Target, the disulfide bond reductase DsbH: MKKTLSSIFILLAITTTVNAQNWNTNFQEATAKAAKESKNIILVFSGSDWCAPCIKLEQSIFQSEAFKTFSATDYILVRADFPKRKKNKLSDSQQEQNNELAAMYNPNGYFPLVVVLNAEGKVLGKTGYKNTTPEDYISVLASFTK

Starting design, a 63-residue minibinder: EEFDMSEEDRKIIEEFLRMVEYYLKGKPSEEALKMWFRYYLDQLEDPKVKERLRKIFEEALAQ

The two are predicted to dock like this:
Amino acid sequence: MKKTLSSIFILLAITTTVNAQNWNTNFQEATAKAAKESKNIILVFSGSDWCAPCIKLEQSIFQSEAFKTFSATDYILVRADFPKRKKNKLSDSQQEQNNELAAMYNPNGYFPLVVVLNAEGKVLGKTGYKNTTPEDYISVLASFTK
Amino acid sequence: EEFDMSEEDRKIIEEFLRMVEYYLKGKPSEEALKMWFRYYLDQLEDPKVKERLRKIFEEALAQ
């Protein structure tokens, strides 16, 4: 009984780990991984400590099980954050990378901005926060690769 | 005129100028430059530094 319950718990934990998402902050490593695994990239520009629609996007879409399942096999997730508060300040190198990414992929300065790239860094599509279901948001993102 | 500025505010201004430099390598929108200006302005501590920078930025945009 105890070993059987332990095995079920381990299986459930493995299942939840398979659906877990991993947000990268190193863009060069993310593009290399995307190329190696034949995946696209979801690059998100966010203001984690000041941008209300950025926070809503995270909570209602990115943390949903639908988005975790959608993104798990076909995408490398990258977050380019721009905090304002000193306690949240990024390292100089992380801030510099995020600045360069914004100039390249967010020329209009939108927050949030979600950019779908191929492994070579070519833009396949862009969208902002939408107050929609996770499924409807996912449909928009999926349309960029078809 | 010499302007007494904290090291912290100086670093924020230098970071803003680097961001502008990155954007000027392409065709930046005026709205993007305004957004980054507000982002860095809100991090400045000294109200005199804020007001001086605001005036300089507004004059630069008018050109």
């Amino acid at each position: 009984m105890k070993k059987t319950l332990s095995s079920i718990f381990i299986l459930l934990a493995i299942t939840t780990t398979v659906n877990a998402q991993n947000w990268n902050t190193n863009f060069q490593e993310a593009t290399a991984k995307a190329a190696k695994e034949s995946k696209n990239i979801i690059l998100v520009f966010s203001g984690s400590d000041w941008c209300a629609p950025c926070i809503k996007l995270e909570q209602s879409i990115f943390q949903s099980e639908a988005f975790k399942t959608f993104s798990a096999t076909d995408y490398i997730l990258v977050r380019a954050d721009f905090p304002k508060r000193k306690k949240n300040k990024l390292s100089d190198s992380q801030q510099e990378q995020n600045n360069e990414l914004a100039a390249m992929y967010n020329p209009n300065g939108y927050f949030p901005l979600v950019v779908v790239l191929n492994a070579e860094g070519k833009v396949l599509g862009k969208t902002g926060y939408k107050n929609t279901t996770p499924e409807d948001y996912i449909s928009v993102l999926a349309s960029f690769t078809k | 005129e010499e302007f007494d500025m904290s090291e912290e505010d100086r670093k924020i201004i230098e970071e803003f100028l680097r961001m502008v430099e990155y954007y000027l390598k392409g065709k930046p929108s005026e709205e993007a430059l305004k957004m980054w200006f507000r982002y860095y302005l809100d991090q400045l501590e000294d109200p005199k530094v804020k007001e001086r920078l605001r005036k300089i930025f507004e004059e630069a945009l008018a050109q």

The site on DsbH combines an acidic helical stretch from D92 to A103, a lysine-rich segment from F82 to K86, and a loop around P107 to F111. Binder helix 1 lies mainly along the helical stretch, while helix 2 meets the target's F82, K84 and F111. All structures and binding effects are computed, and none comes from experiment.

## Step 1: Y23->I, Y39->L, Y40->H

Binder Y23 hydrogen-bonds to the target backbone at A102 and N106, Y39 lies against target F82, P83 and K84, and Y40 grazes target N99. According to the prediction, this variant binds far worse than the reference, the best design so far and here the starting one. It cannot be placed reliably on the target. Lost tyrosine contacts may be responsible, but the edits cannot be separated.

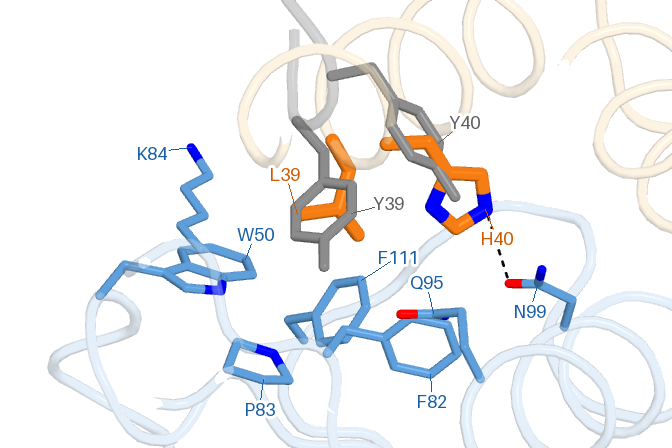
Y39->L and Y40->H, with old side chains in gray, new ones in orange, and target residues including F82, K84 and N99 in blue. Here and below, any dashes link polar atoms that lie close in one sampled model; the description keeps to bonds found in a majority of the models.

## Step 2: Y22->L, Y23->M, Q43->H

Binder Y22 hydrogen-bonds to target E96 and E100, Y23 rests against target A103 and P107, and Q43 touches target K84. Built from the reference, this variant is predicted to be much the weaker binder. Its placement is uncertain. Leucine and methionine cannot supply the tyrosines' hydrogen bonds, which may contribute.

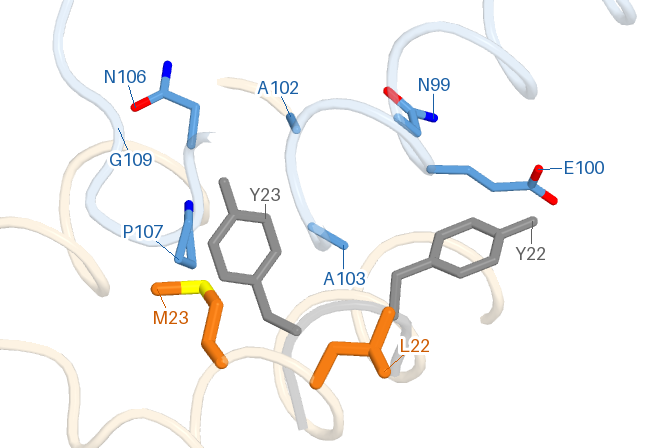
Y22->L and Y23->M beside target E100, A102, A103 and P107.

## Step 3: M35->V

Binder M35, in helix 2, leans on target F111. If valine is introduced, binding is expected to weaken. V35 still touches F111, while binder Y40 gains a hydrogen bond to target N99 and binder E15 approaches the like-charged target D92. The short, branched valine may cover the ring less well and suit the helix poorly.

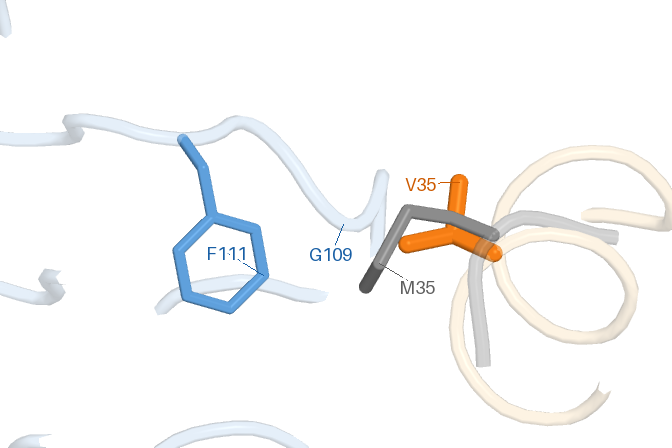
M35->V beside target G109 and F111.

## Step 4: M19->E, Y22->F, Y39->Q

Binder M19 contacts target N99, Y22 bonds to target E96 and E100, and Y39 bonds to the backbone of target P83. Predicted affinity after these edits stands far below that of the reference. No dependable binding arrangement emerges. Adding an acid near the acidic helix and removing the ring at position 39 are both plausible causes.

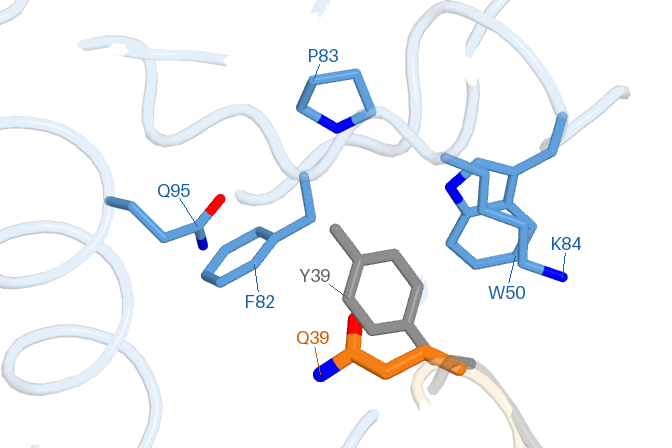
Y39->Q near target F82, P83 and K84, with the variant laid onto the reference pose.

## Step 5: E8->Y, Y22->R, Q43->E

Binder E8 forms a salt bridge with target K86, Y22 bonds to target E96 and E100, and Q43 meets target K84. In this variant, modelled recognition of the target is about equal to that of the reference, which is retained. Y8 rests against K86, R22 forms a salt bridge with E96, and E43 still meets K84. Binder W36, Y39 and D42 lose some packing, perhaps offsetting any gain.

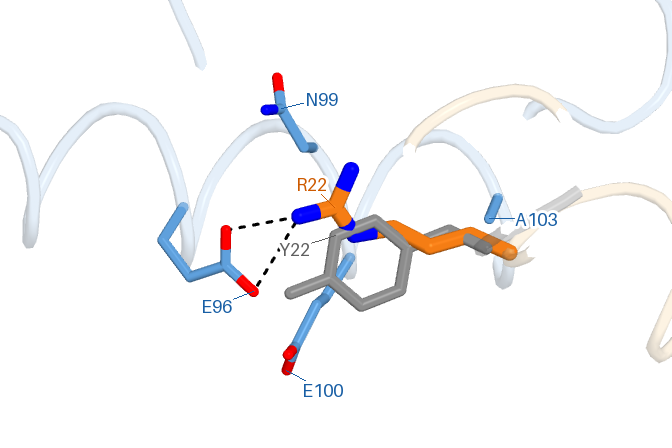
Y22->R beside target E96, N99 and E100.

## Step 6: K11->Y, P28->I, S29->T

Binder K11, in helix 1, has no lasting target contact. In the binder's loop, P28 grazes target P107 and S29 touches target N108. According to the prediction, this variant binds better than the reference, and all three edits carry forward.

Y11 lies against target D92, I28 covers target A103 and P107, and T29 hydrogen-bonds to the P107 backbone. Binder Y40 gains hydrogen bonds to target Q95 and N99, while Y22 loses its bonds to target E96 and E100. A closer fit of the loop is a likely contributor, although no edit is tested alone.

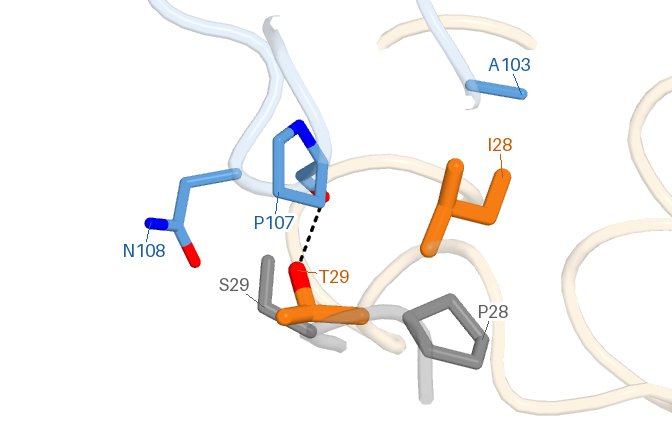
P28->I and S29->T beside target A103, P107 and N108.

## Step 7: E8->D

In the new reference, binder E8 makes no persistent target contact. The aspartate variant built from it is predicted to be neither stronger nor weaker, and is not kept. D8 only brushes target K86, suggesting that side-chain length matters little here.

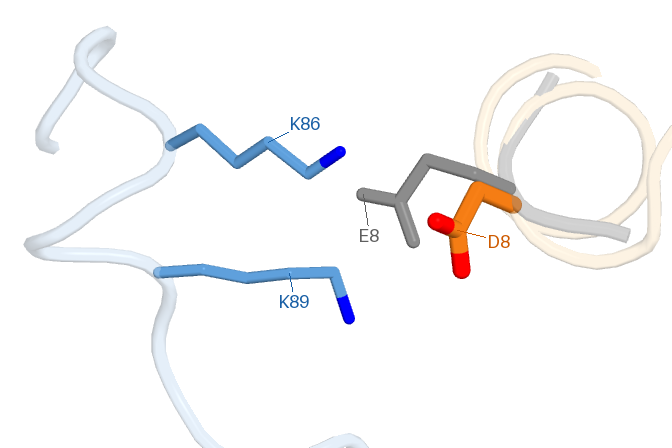
E8->D near target K86 and K89.

## Step 8: R18->W

Binder R18, in helix 1, forms a salt bridge with target E96. If tryptophan is introduced, binding is expected to weaken greatly. The variant has no trustworthy placement. A bulky, neutral ring probably cannot replace a positive charge against this acidic surface.

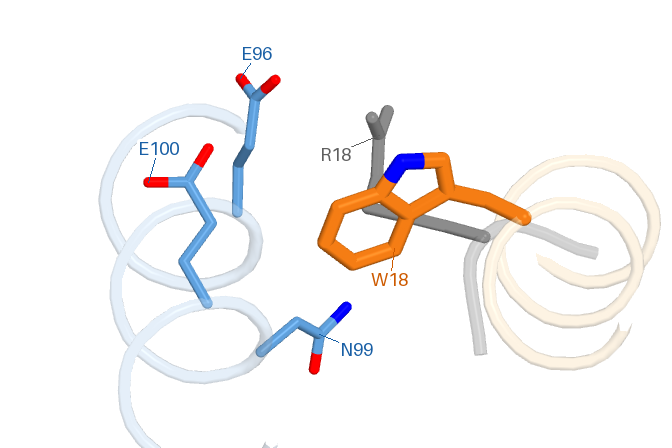
R18->W near target E96, N99 and E100, with the variant laid onto the reference pose.

## Step 9: E8->G, A32->K, W36->Y

Binder E8 has no steady partner, A32 touches target N108, and W36 nestles among target F82, A102 and F111. Computed affinity after these edits stands far below that of the reference. The contacts are too uncertain to identify a cause. Lysine may crowd the target loop, tyrosine may underfill the hydrophobic patch, or glycine may loosen helix 1.

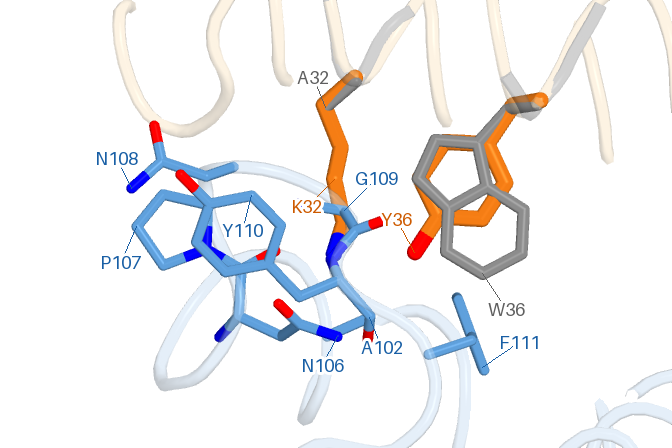
A32->K and W36->Y near target A102, N108 and F111, with the variant laid onto the reference pose.

## Step 10: Y39->A

Binder Y39 lies across target F82, P83 and K84 and hydrogen-bonds to the P83 backbone. In the alanine variant, predicted recognition is far poorer than in the reference. No reliable complex results, probably because a methyl group replaces neither the ring nor its hydroxyl. This fits steps 1 and 4, which also remove Y39.

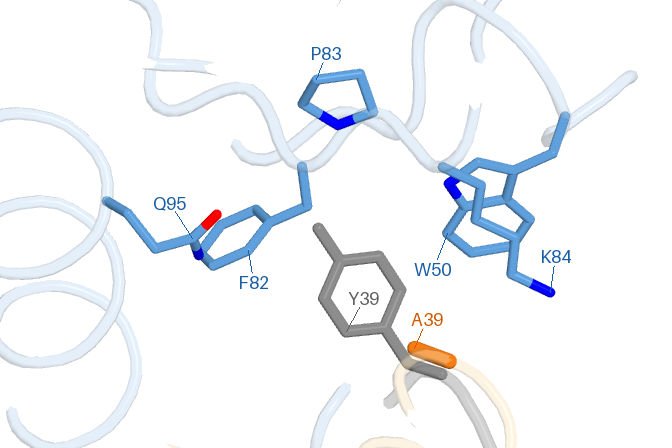
Y39->A near target F82, P83 and K84, with the variant laid onto the reference pose.

## Step 11: R18->Y

Binder R18 pairs with target E96. According to the prediction, the tyrosine variant binds worse than the reference. Y18 finds no lasting partner. The penalty is smaller than with tryptophan, but both results point to the lost salt bridge.

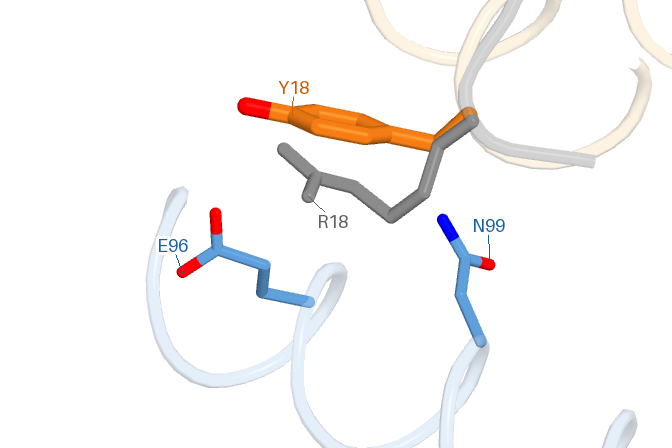
R18->Y near target E96 and N99.

## Step 12: E31->Q

Binder E31, early in helix 2, makes no consistent target contact. Built from the reference, the glutamine variant is predicted to be the stronger binder and replaces it. Q31 hydrogen-bonds to the backbone of target N108. Unlike a carboxylate, the amide can donate a hydrogen bond, which likely explains the gain.

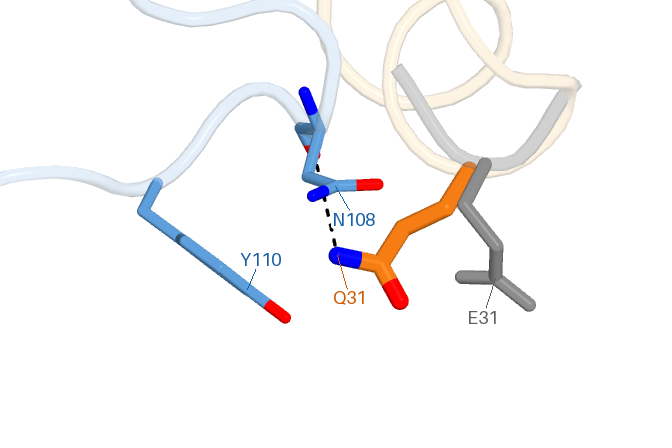
E31->Q beside target N108 and Y110.

## Step 13: E15->H

Binder E15, in helix 1, hydrogen-bonds to target N99 but sits near the negative charge of target E96. If histidine is introduced, binding is expected to improve, and this variant becomes the reference. H15 keeps the N99 bond and fits against target D92, Q95 and E96. Relief of repulsion and added packing probably both help.

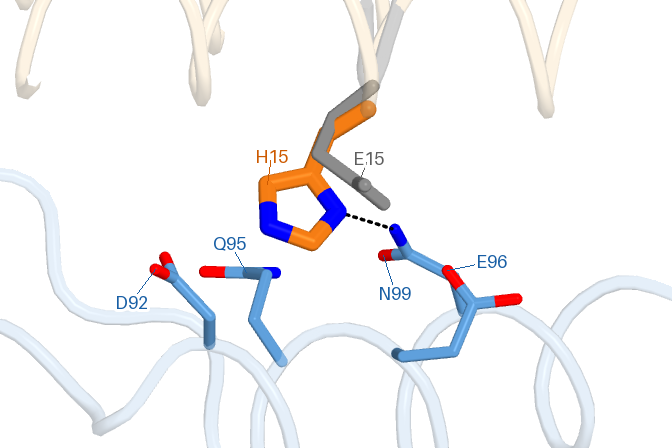
E15->H among target D92, Q95, E96 and N99.

## Step 14: M35->F

Binder M35 contacts target F111. Predicted affinity after the edit stands about level with that of the reference, so methionine stays. F35 reaches target W50 as well as F111, while binder D42 loses packing against target K84. Together with step 3, this suggests that the position prefers a large hydrophobic side chain, aromatic or not.

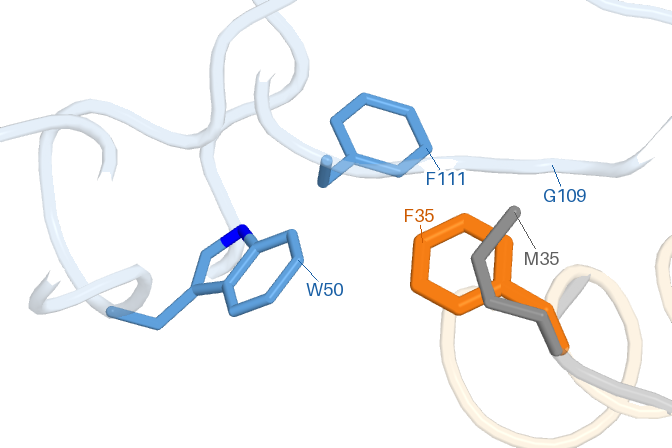
M35->F beside target W50 and F111.

## Step 15: K27->R

Binder K27, in the loop, skims target A103 and P107. In the arginine variant, modelled recognition is about equal to that of the reference, and the edit is dropped. R27 only grazes target E100, A103, M104 and P107, while binder Y22 gains contact with target N99. The exchange preserves charge at a peripheral position, which may explain the similar result.

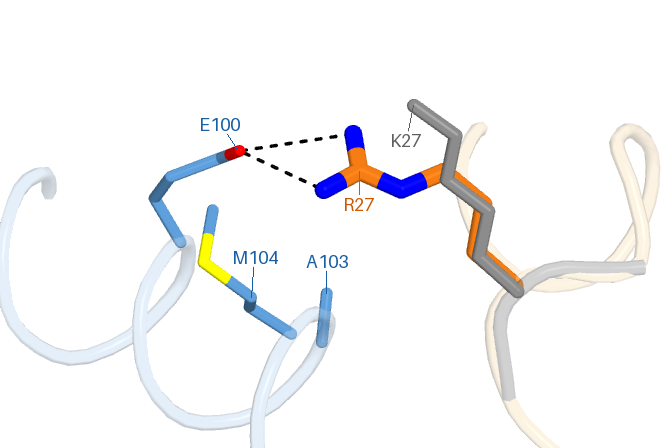
K27->R near target E100, A103 and M104.

## Step 16: A32->G

Binder A32 rests against target N108. The glycine variant is predicted to be neither stronger nor weaker than the reference, and is not kept. G32 lightly brushes the target loop, and binder T29 and Q31 lose their packing and hydrogen bond, respectively, with N108. Binder E8 gains contact with target K86, and Y11 with target K89 and L90, possibly compensating.

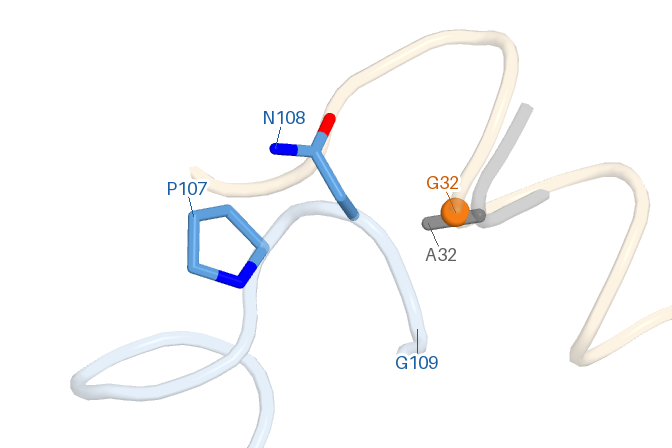
A32->G beside target P107, N108 and G109.

## Final design

The best design is the reference from step 13: EEFDMSEEDRYIIEHFLRMVEYYLKGKITEQALKMWFRYYLDQLEDPKVKERLRKIFEEALAQ

It carries K11->Y, E15->H, P28->I, S29->T and E31->Q. It is predicted to bind far better than the starting design, and its interface is modelled with confidence.

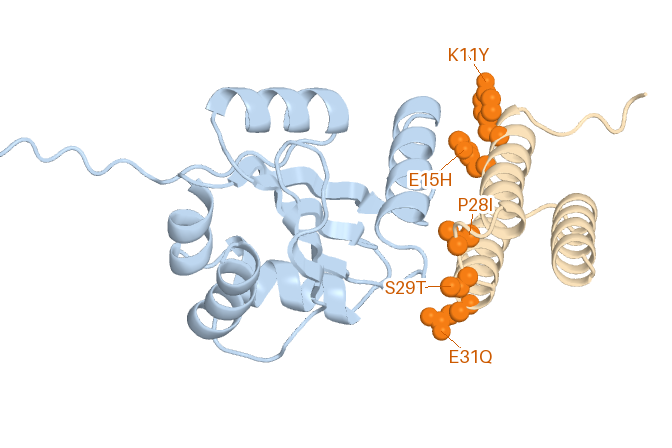
The final complex, with the target in pale blue, the binder in pale orange, and side chains that differ from the start as orange spheres.

## What DsbH wants from a binder

On binder helix 2, the predictions favor large hydrophobic side chains: tyrosine at 39 against target F82, P83 and K84, methionine or phenylalanine at 35 against target F111, and probably tryptophan at 36, which is never edited alone. Alongside them, binder Y40 bonds to target Q95 and N99, and D42 pairs with target K84.

Facing the acidic target helix, they favor arginine at binder position 18 and histidine rather than glutamate at 15. Near target P107 and N108, they favor backbone hydrogen bonding, as from binder Q31. Binder Y11, the hydrophobic I28 and the hydrogen-bonding T29 are supported only as a group. Binder positions 8 and 27 tolerate conservative edits, and 32 accepts alanine or glycine.

The predictions argue against removing binder Y39, placing an aromatic ring at 18, shortening 35 to valine, or leaving an acid at 15 beside target E96.